# Side-chain changes in a nanobody designed against a putative Se/S carrier protein-like domain

The target is a putative Se/S carrier protein-like domain-containing protein from Clostridia.

Target sequence: MDVRMITVSSQTIAIKAQRMLRKNGIRCKIVRPSPRQTPHGCGFGLQVDVYSVAAAMDFLEAADIPFGDVVG

Starting nanobody, numbered sequentially along the chain: DVQLVESGGGLVQAGGSLGLSCAASGTDLSKGLAGWYRQAPGKQREMVATSLRKGRTYYADSAKGRFTISRDNAKNTVYLQMNSLKPEDTAVYYCNYPRYRNGEPEDDYWGQGTQVTVSS

Backbone model:
């Protein structure tokens, strides 16, 4: 049960990303980062299996979806 | 106008192989994602394989180890080589060429499909 979170700046971006990732066979869940994961208290996360992180980042990049750090 | 034309489908025995191709016109496949999807009767369309702009590839679990997506940008064509075919692979296969801007599909073109039938 190893997951990682790819951070994004808004709910709109998270929804677009989740939709695009699901179309491409990557399971992902929208989550809110904890205060420790984003000290500024902003943003959203895309929770994916650790084995899917590299693929998810490639798809987000290919779709011009901006994302931040991968945490977890 | 953008057109995607799939070819290479047909009837094959289980354990056999088929190669599909998708020729594009009116667009440059090297600028976007190219993918193969399939839909069996009574089922939802599902991703089989996707090729990103720089040649990185991703596969559905059902296709890993058996199917290979590839591109020939000079011919504006994407391919799907299918080996070790099973009756469960019976479906209409579609190629899809989405181009995105800011996370939204600007172009989301689909071919008309090619039937693959795998007999047991």

Nothing was measured in the lab: all structures were predicted, and each effect was judged from the computed interface.

## 1. Leu33 to Asn, Asn96 to His

The binder's Leu33, in CDR1, rested against the target's Phe59 and Ala62, while Asn96, in CDR3, grazed its Lys23. Changing them to Asn and His was predicted to impair binding severely, so the starting design remained the baseline. The variant could not be placed reliably. A polar amide may suit that hydrophobic patch poorly, though His96 could also be responsible.

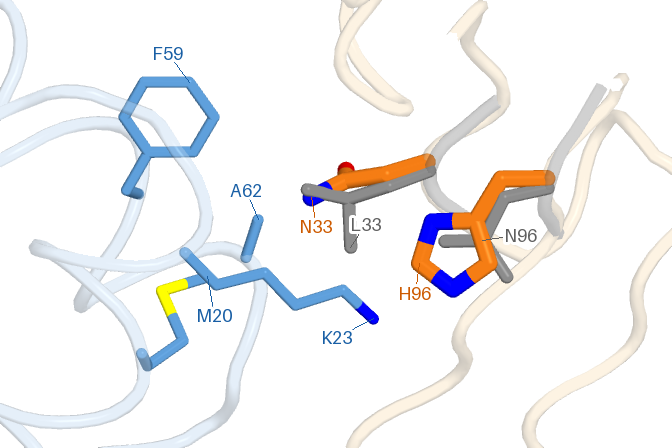
Leu33 to Asn and Asn96 to His near the target's Met20, Lys23, Phe59 and Ala62, with old side chains gray, new ones orange and target residues blue. Throughout, dashed lines are the polar contacts of just the one model drawn; only those that persist from model to model count as bonds in the text.

## 2. Asn102 to Trp, Glu104 to Thr

Both CDR3 residues engaged the target's Lys16, Asn102 through a backbone hydrogen bond and Glu104 through packing and a salt bridge. With Trp and Thr in their places, computed binding went down, and the baseline stood. No dependable pose emerged. Either the lost charge pair or the bulky indole might explain the drop.

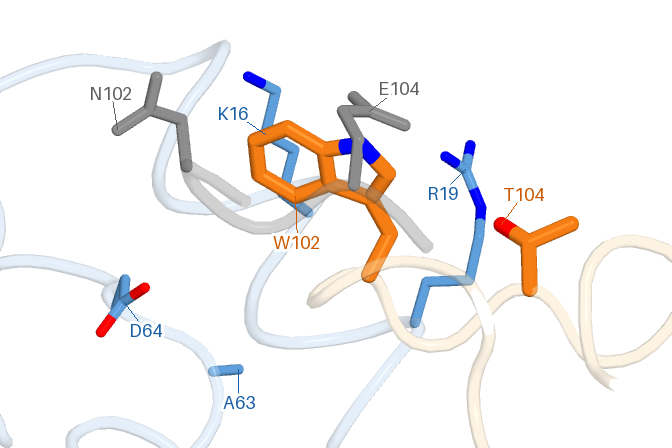
Asn102 to Trp and Glu104 to Thr, with the target's Lys16, Arg19, Ala63 and Asp64.

## 3. Leu33 to Phe, Asn96 to Gln

Phe replaced the leucine lying against the target's Phe59 and Ala62, and Gln replaced the asparagine near its Lys23. This variant outperformed the baseline in silico and took its place.

Phe33 kept both contacts and added the target's Asp58, while Gln96 hydrogen-bonded to its Asn24. The binder's Arg53 also gained a salt bridge to the target's Glu61. Broader hydrophobic coverage and a longer-reaching amide may both have helped.

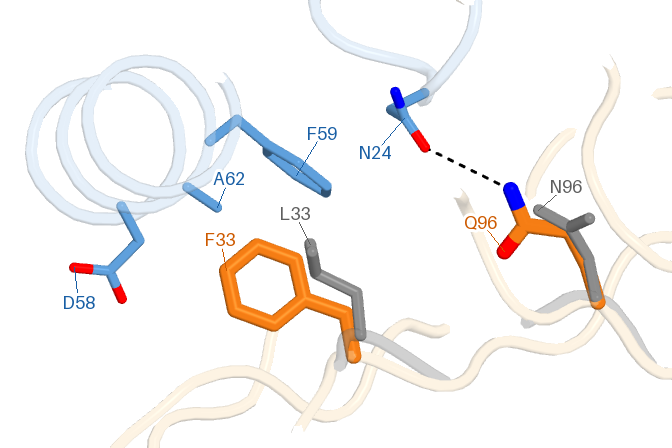
Leu33 to Phe and Asn96 to Gln, with the target's Asn24, Asp58, Phe59 and Ala62.

## 4. Pro98 to Val, Asn102 to Arg

In CDR3, Pro98 only brushed the target's Asn24, and Asn102 its Ala63. Substituting Val and Arg was computed to be unfavorable, and neither was kept. Arg102 made a backbone hydrogen bond to the target's Lys16, but Val98 found no stable partner and the binder shifted. Losing proline's rigidity may have altered the loop.

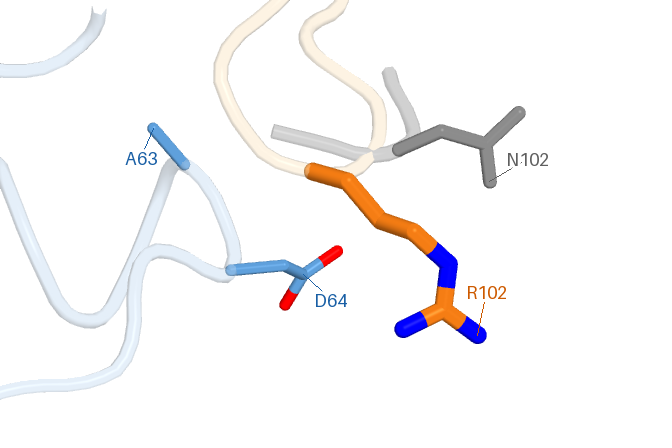
Asn102 to Arg, with the target's Ala63 and Asp64.

## 5. Arg56 to Phe, Tyr58 to Thr

In CDR2, Arg56 lay against the target's Ala54 and formed a salt bridge with its Asp58. The binder's Tyr58 covered the target's Ile26, Tyr51, Ser52 and Ala55, hydrogen-bonding to Ser52. Changing the pair to Phe and Thr was expected to reduce affinity sharply, leaving the baseline in place.

Neither new residue held a contact, and the pose moved. Phe cannot pair with a carboxylate, and Thr is probably too small to cover tyrosine's patch.

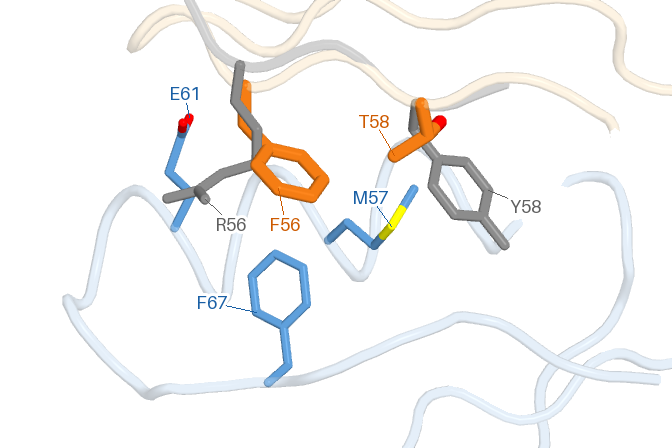
Arg56 to Phe and Tyr58 to Thr, with the target's Met57, Glu61 and Phe67.

## 6. Asn102 to Arg, Glu104 to Asp

Asn102, at the edge of the target's Ala63, became Arg, and Glu104, salt-bridged to its Lys16, became Asp. The pair was predicted to improve binding and entered the baseline.

Asp104 gave up the salt bridge and only skimmed the target's Arg19 and Lys23. However, the binder's Arg102 and Arg99 both gained backbone hydrogen bonds to Lys23, and its Arg101 settled against the target's Asp64. CDR3 seems to have found a better seating, which cannot be credited to either change alone.

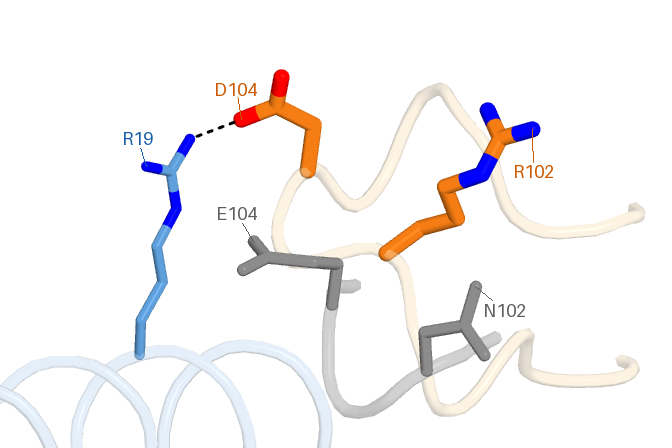
Asn102 to Arg and Glu104 to Asp, with the target's Arg19.

## 7. Pro98 to Val

Pro98, now lightly touching the target's Asn24 and Phe59, was changed to Val by itself. The variant underperformed in silico and was dropped. As in variant 4, Val98 made no lasting contact, the pose shifted, and the binder's Phe33, Met47 and Leu52 each lost a contact. Proline probably mattered by shaping CDR3.

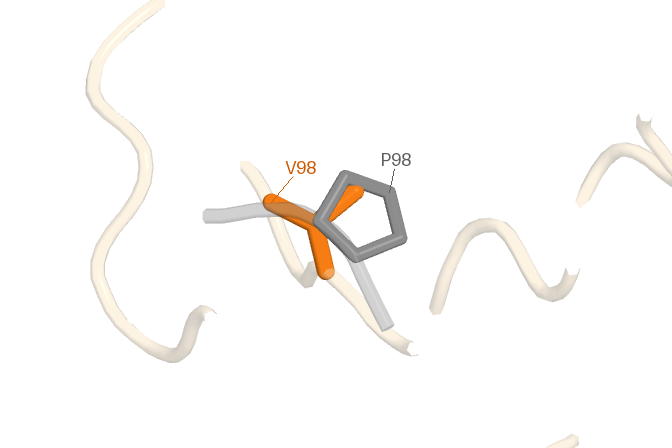
Pro98 to Val, with no target residue near enough to draw.

## 8. Lys54 to Asp

Lys54, in CDR2, had no persistent contact with the target. When it became Asp, computed binding fell steeply, so Lys stayed. No trustworthy pose was found, and direct contacts do not explain why. Reversing the charge might have repelled the target's Asp58 and Glu61, which neighboring CDR2 arginines engaged.

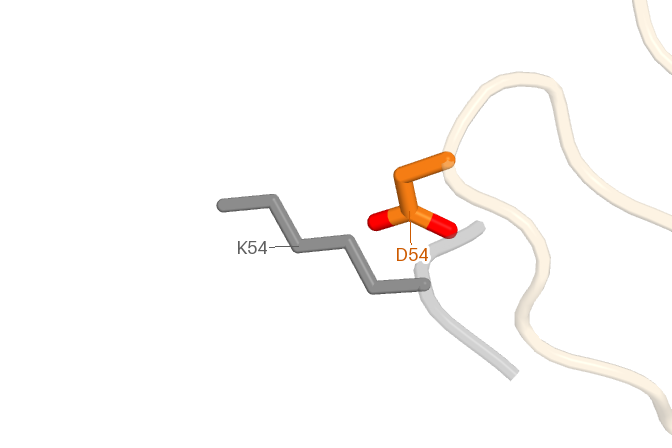
Lys54 to Asp, with no target residue near enough to draw.

## 9. Phe33 to Leu, Arg102 to Asn

Two starting residues were restored: Leu for Phe33, which touched the target's Asp58, Phe59 and Ala62, and Asn for Arg102, which had a backbone hydrogen bond to its Lys23. The reversion was computed to be unfavorable and was discarded.

Leu33 fell short of Asp58, and the backbone bonds from binder positions 99 and 102 to Lys23 disappeared. Either loss could account for the decline.

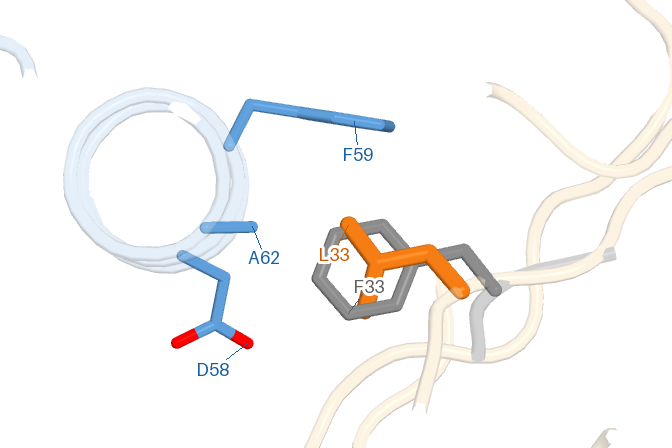
Phe33 to Leu, with the target's Asp58, Phe59 and Ala62.

## 10. Tyr58 to Phe, Arg101 to Ile

Tyr58, hydrogen-bonded to the target's Ser52, became Phe, and Arg101, salt-bridged to its Asp64, became Ile. A large loss of affinity was predicted, and the baseline held.

Phe58 preserved the ring's packing but lacked the hydroxyl for Ser52. Ile101 touched the target's Ala62 instead of Asp64, and CDR3 lost hydrogen bonds to its Lys23 and Asn24. Hydrophobic contact apparently could not replace these polar interactions.

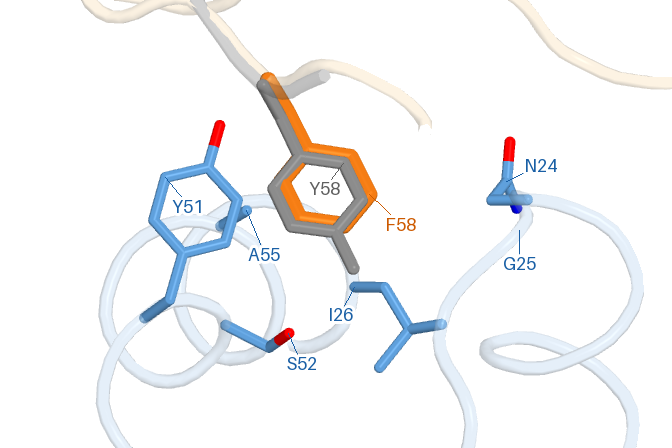
Tyr58 to Phe, with the target's Asn24, Gly25, Ile26, Tyr51, Ser52 and Ala55.

## 11. Leu52 to Ile, Tyr58 to Trp

In CDR2, Leu52 sat against the target's Ala55 and Phe59, and Tyr58 filled the adjoining patch around its Ser52. With Ile and Trp there, the variant underperformed badly in silico and was set aside. Its placement on the target was uncertain. Isoleucine's branching or tryptophan's bulk may have spoiled a close fit.

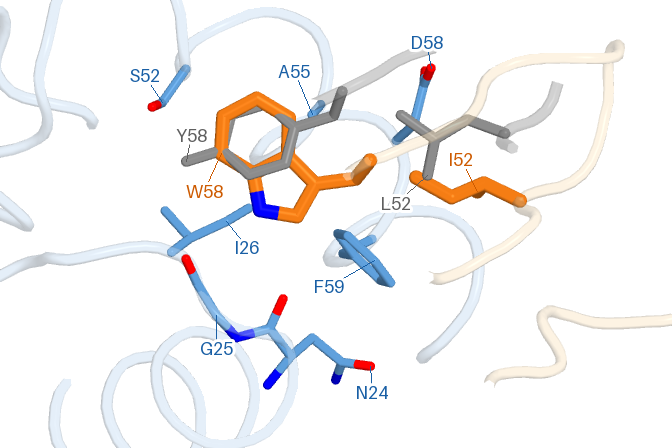
Leu52 to Ile and Tyr58 to Trp, with the target's Asn24, Gly25, Ile26, Ser52, Ala55, Asp58 and Phe59.

## 12. Tyr58 to Ile, Tyr100 to Asn

Ile replaced the tyrosine at the target's Ser52 patch, and Asn replaced Tyr100, a CDR3 residue lying across its Phe59, Ala62 and Ala63. These changes were predicted to impair binding greatly and were not retained.

The binder adopted another pose, with Ile58 against the target's Met57 and Asn100 out of contact. Removing both rings probably left too little to anchor the original orientation.

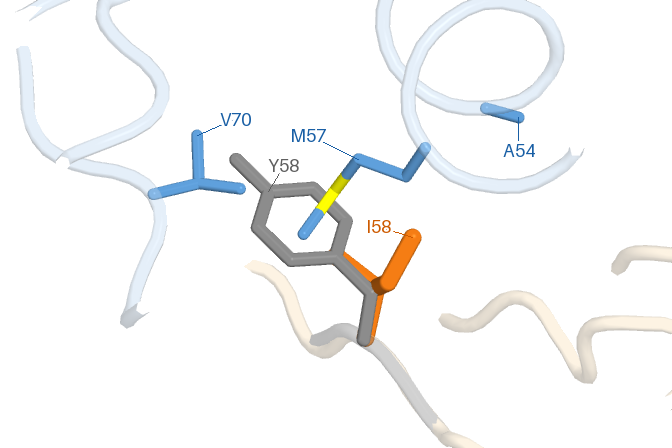
Tyr58 to Ile, with the target's Ala54, Met57 and Val70.

## 13. Gln96 to Asn

Gln96, which hydrogen-bonded to the target's Asn24, was shortened to Asn. Computed binding dropped markedly, and Gln was kept. Asn96 bonded to the target's Lys23 instead, the pose shifted, and the framework's Tyr37 lost its bond to that lysine's backbone. Glutamine's extra methylene seems necessary to reach Asn24 from this pose.

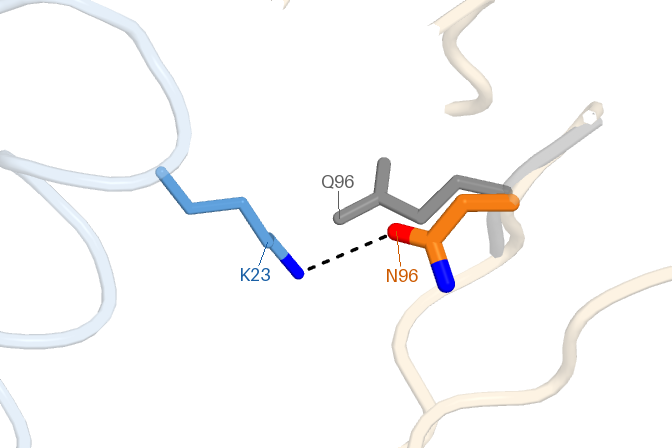
Gln96 to Asn, with the target's Lys23.

## 14. Asp108 to Ala

Asp108, in CDR3, formed a salt bridge with the target's Lys23. Trimming it to Ala was computed to be strongly unfavorable, so the baseline was unchanged. Ala108 made no steady contact, the binder moved, and its Gln96 and Arg99 lost their hydrogen bonds to the target. The charge pair likely held the surrounding loop in position.

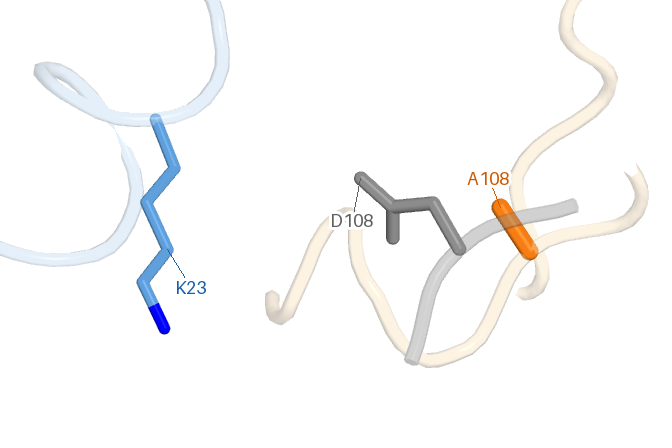
Asp108 to Ala, with the target's Lys23.

## 15. Arg101 to Trp, Gly103 to Gln

Arg101 paired with the target's Asp64, while Gly103 passed close to its Arg19 and Lys23. Changing them to Trp and Gln was expected to reduce affinity substantially, and neither was carried forward.

In the shifted pose, Trp101 had no stable partner and Gln103 only grazed the target's Asn24. The missing salt bridge, the loss of glycine's flexibility, or both may have unseated CDR3.

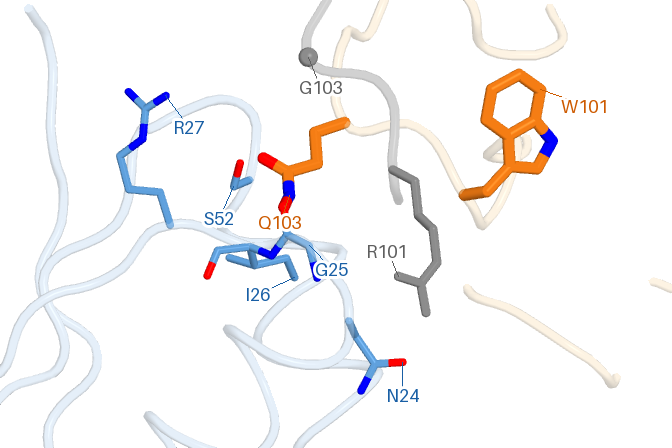
Arg101 to Trp and Gly103 to Gln, with the target's Asn24, Gly25, Ile26, Arg27 and Ser52.

## 16. Phe33 to Met

Phe33, against the target's Asp58, Phe59 and Ala62, was changed to Met. This was expected to enhance affinity, and the variant became the baseline.

Met33 kept Asp58 and Phe59 but let go of Ala62. The binder's Pro98 now pressed against Phe59, and its Arg53 gained a backbone hydrogen bond to Asp58, although its Arg56 and Arg101 lost some packing. A flexible hydrophobic chain may have let neighboring residues settle closer.

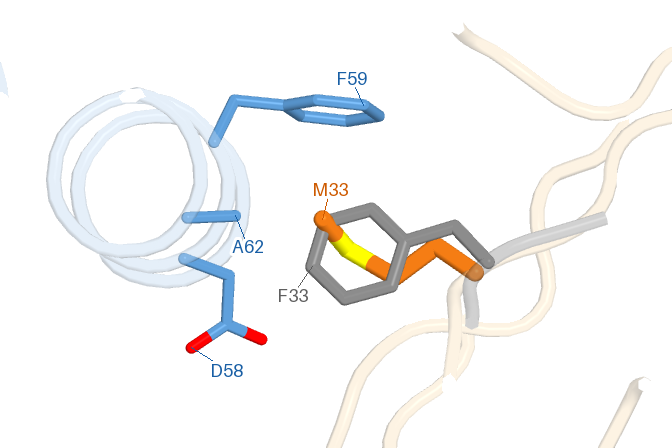
Phe33 to Met, with the target's Asp58, Phe59 and Ala62.

## The resulting design

Variant 16 was the best overall, with a confidently modelled interface and far better predicted binding than the start. It carried Leu33 to Met, Asn96 to Gln, Asn102 to Arg and Glu104 to Asp.

Final sequence: DVQLVESGGGLVQAGGSLGLSCAASGTDLSKGMAGWYRQAPGKQREMVATSLRKGRTYYADSAKGRFTISRDNAKNTVYLQMNSLKPEDTAVYYCQYPRYRRGDPEDDYWGQGTQVTVSS

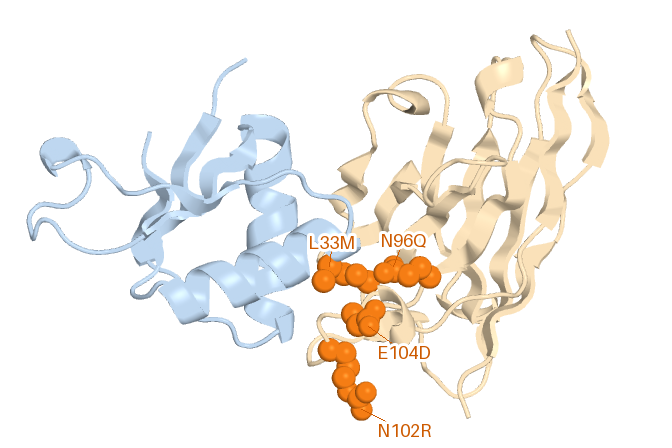
The final complex, with the target pale blue, the binder pale orange and the changed side chains as orange spheres.

## What this target wants from a binder

The predictions favored hydrophobic cover around the target's Phe59, supplied by the binder's Met33, Pro98 and Tyr100. At binder position 33, Met outperformed Phe. At position 58, they favored Tyr, whose ring covered the target's Ile26, Tyr51 and Ala55 while its hydroxyl reached Ser52. Every replacement there fared poorly, though always alongside another change.

Around this core, the predictions favored matched polar partners. The clearest were the binder's Gln96 for the target's Asn24 and the binder's Asp108 for its Lys23. Arginines at binder positions 53, 56 and 101 paired with the target's Glu61, Asp58 and Asp64, respectively, while Arg102 with Asp104 accompanied backbone bonding to its Lys23.

The predictions argued against shortening Gln96, removing Asp108's charge, replacing Pro98 with Val or making position 54 acidic. On the less certain evidence of paired changes, they also disfavored trading Arg56 or Arg101 for hydrophobic residues.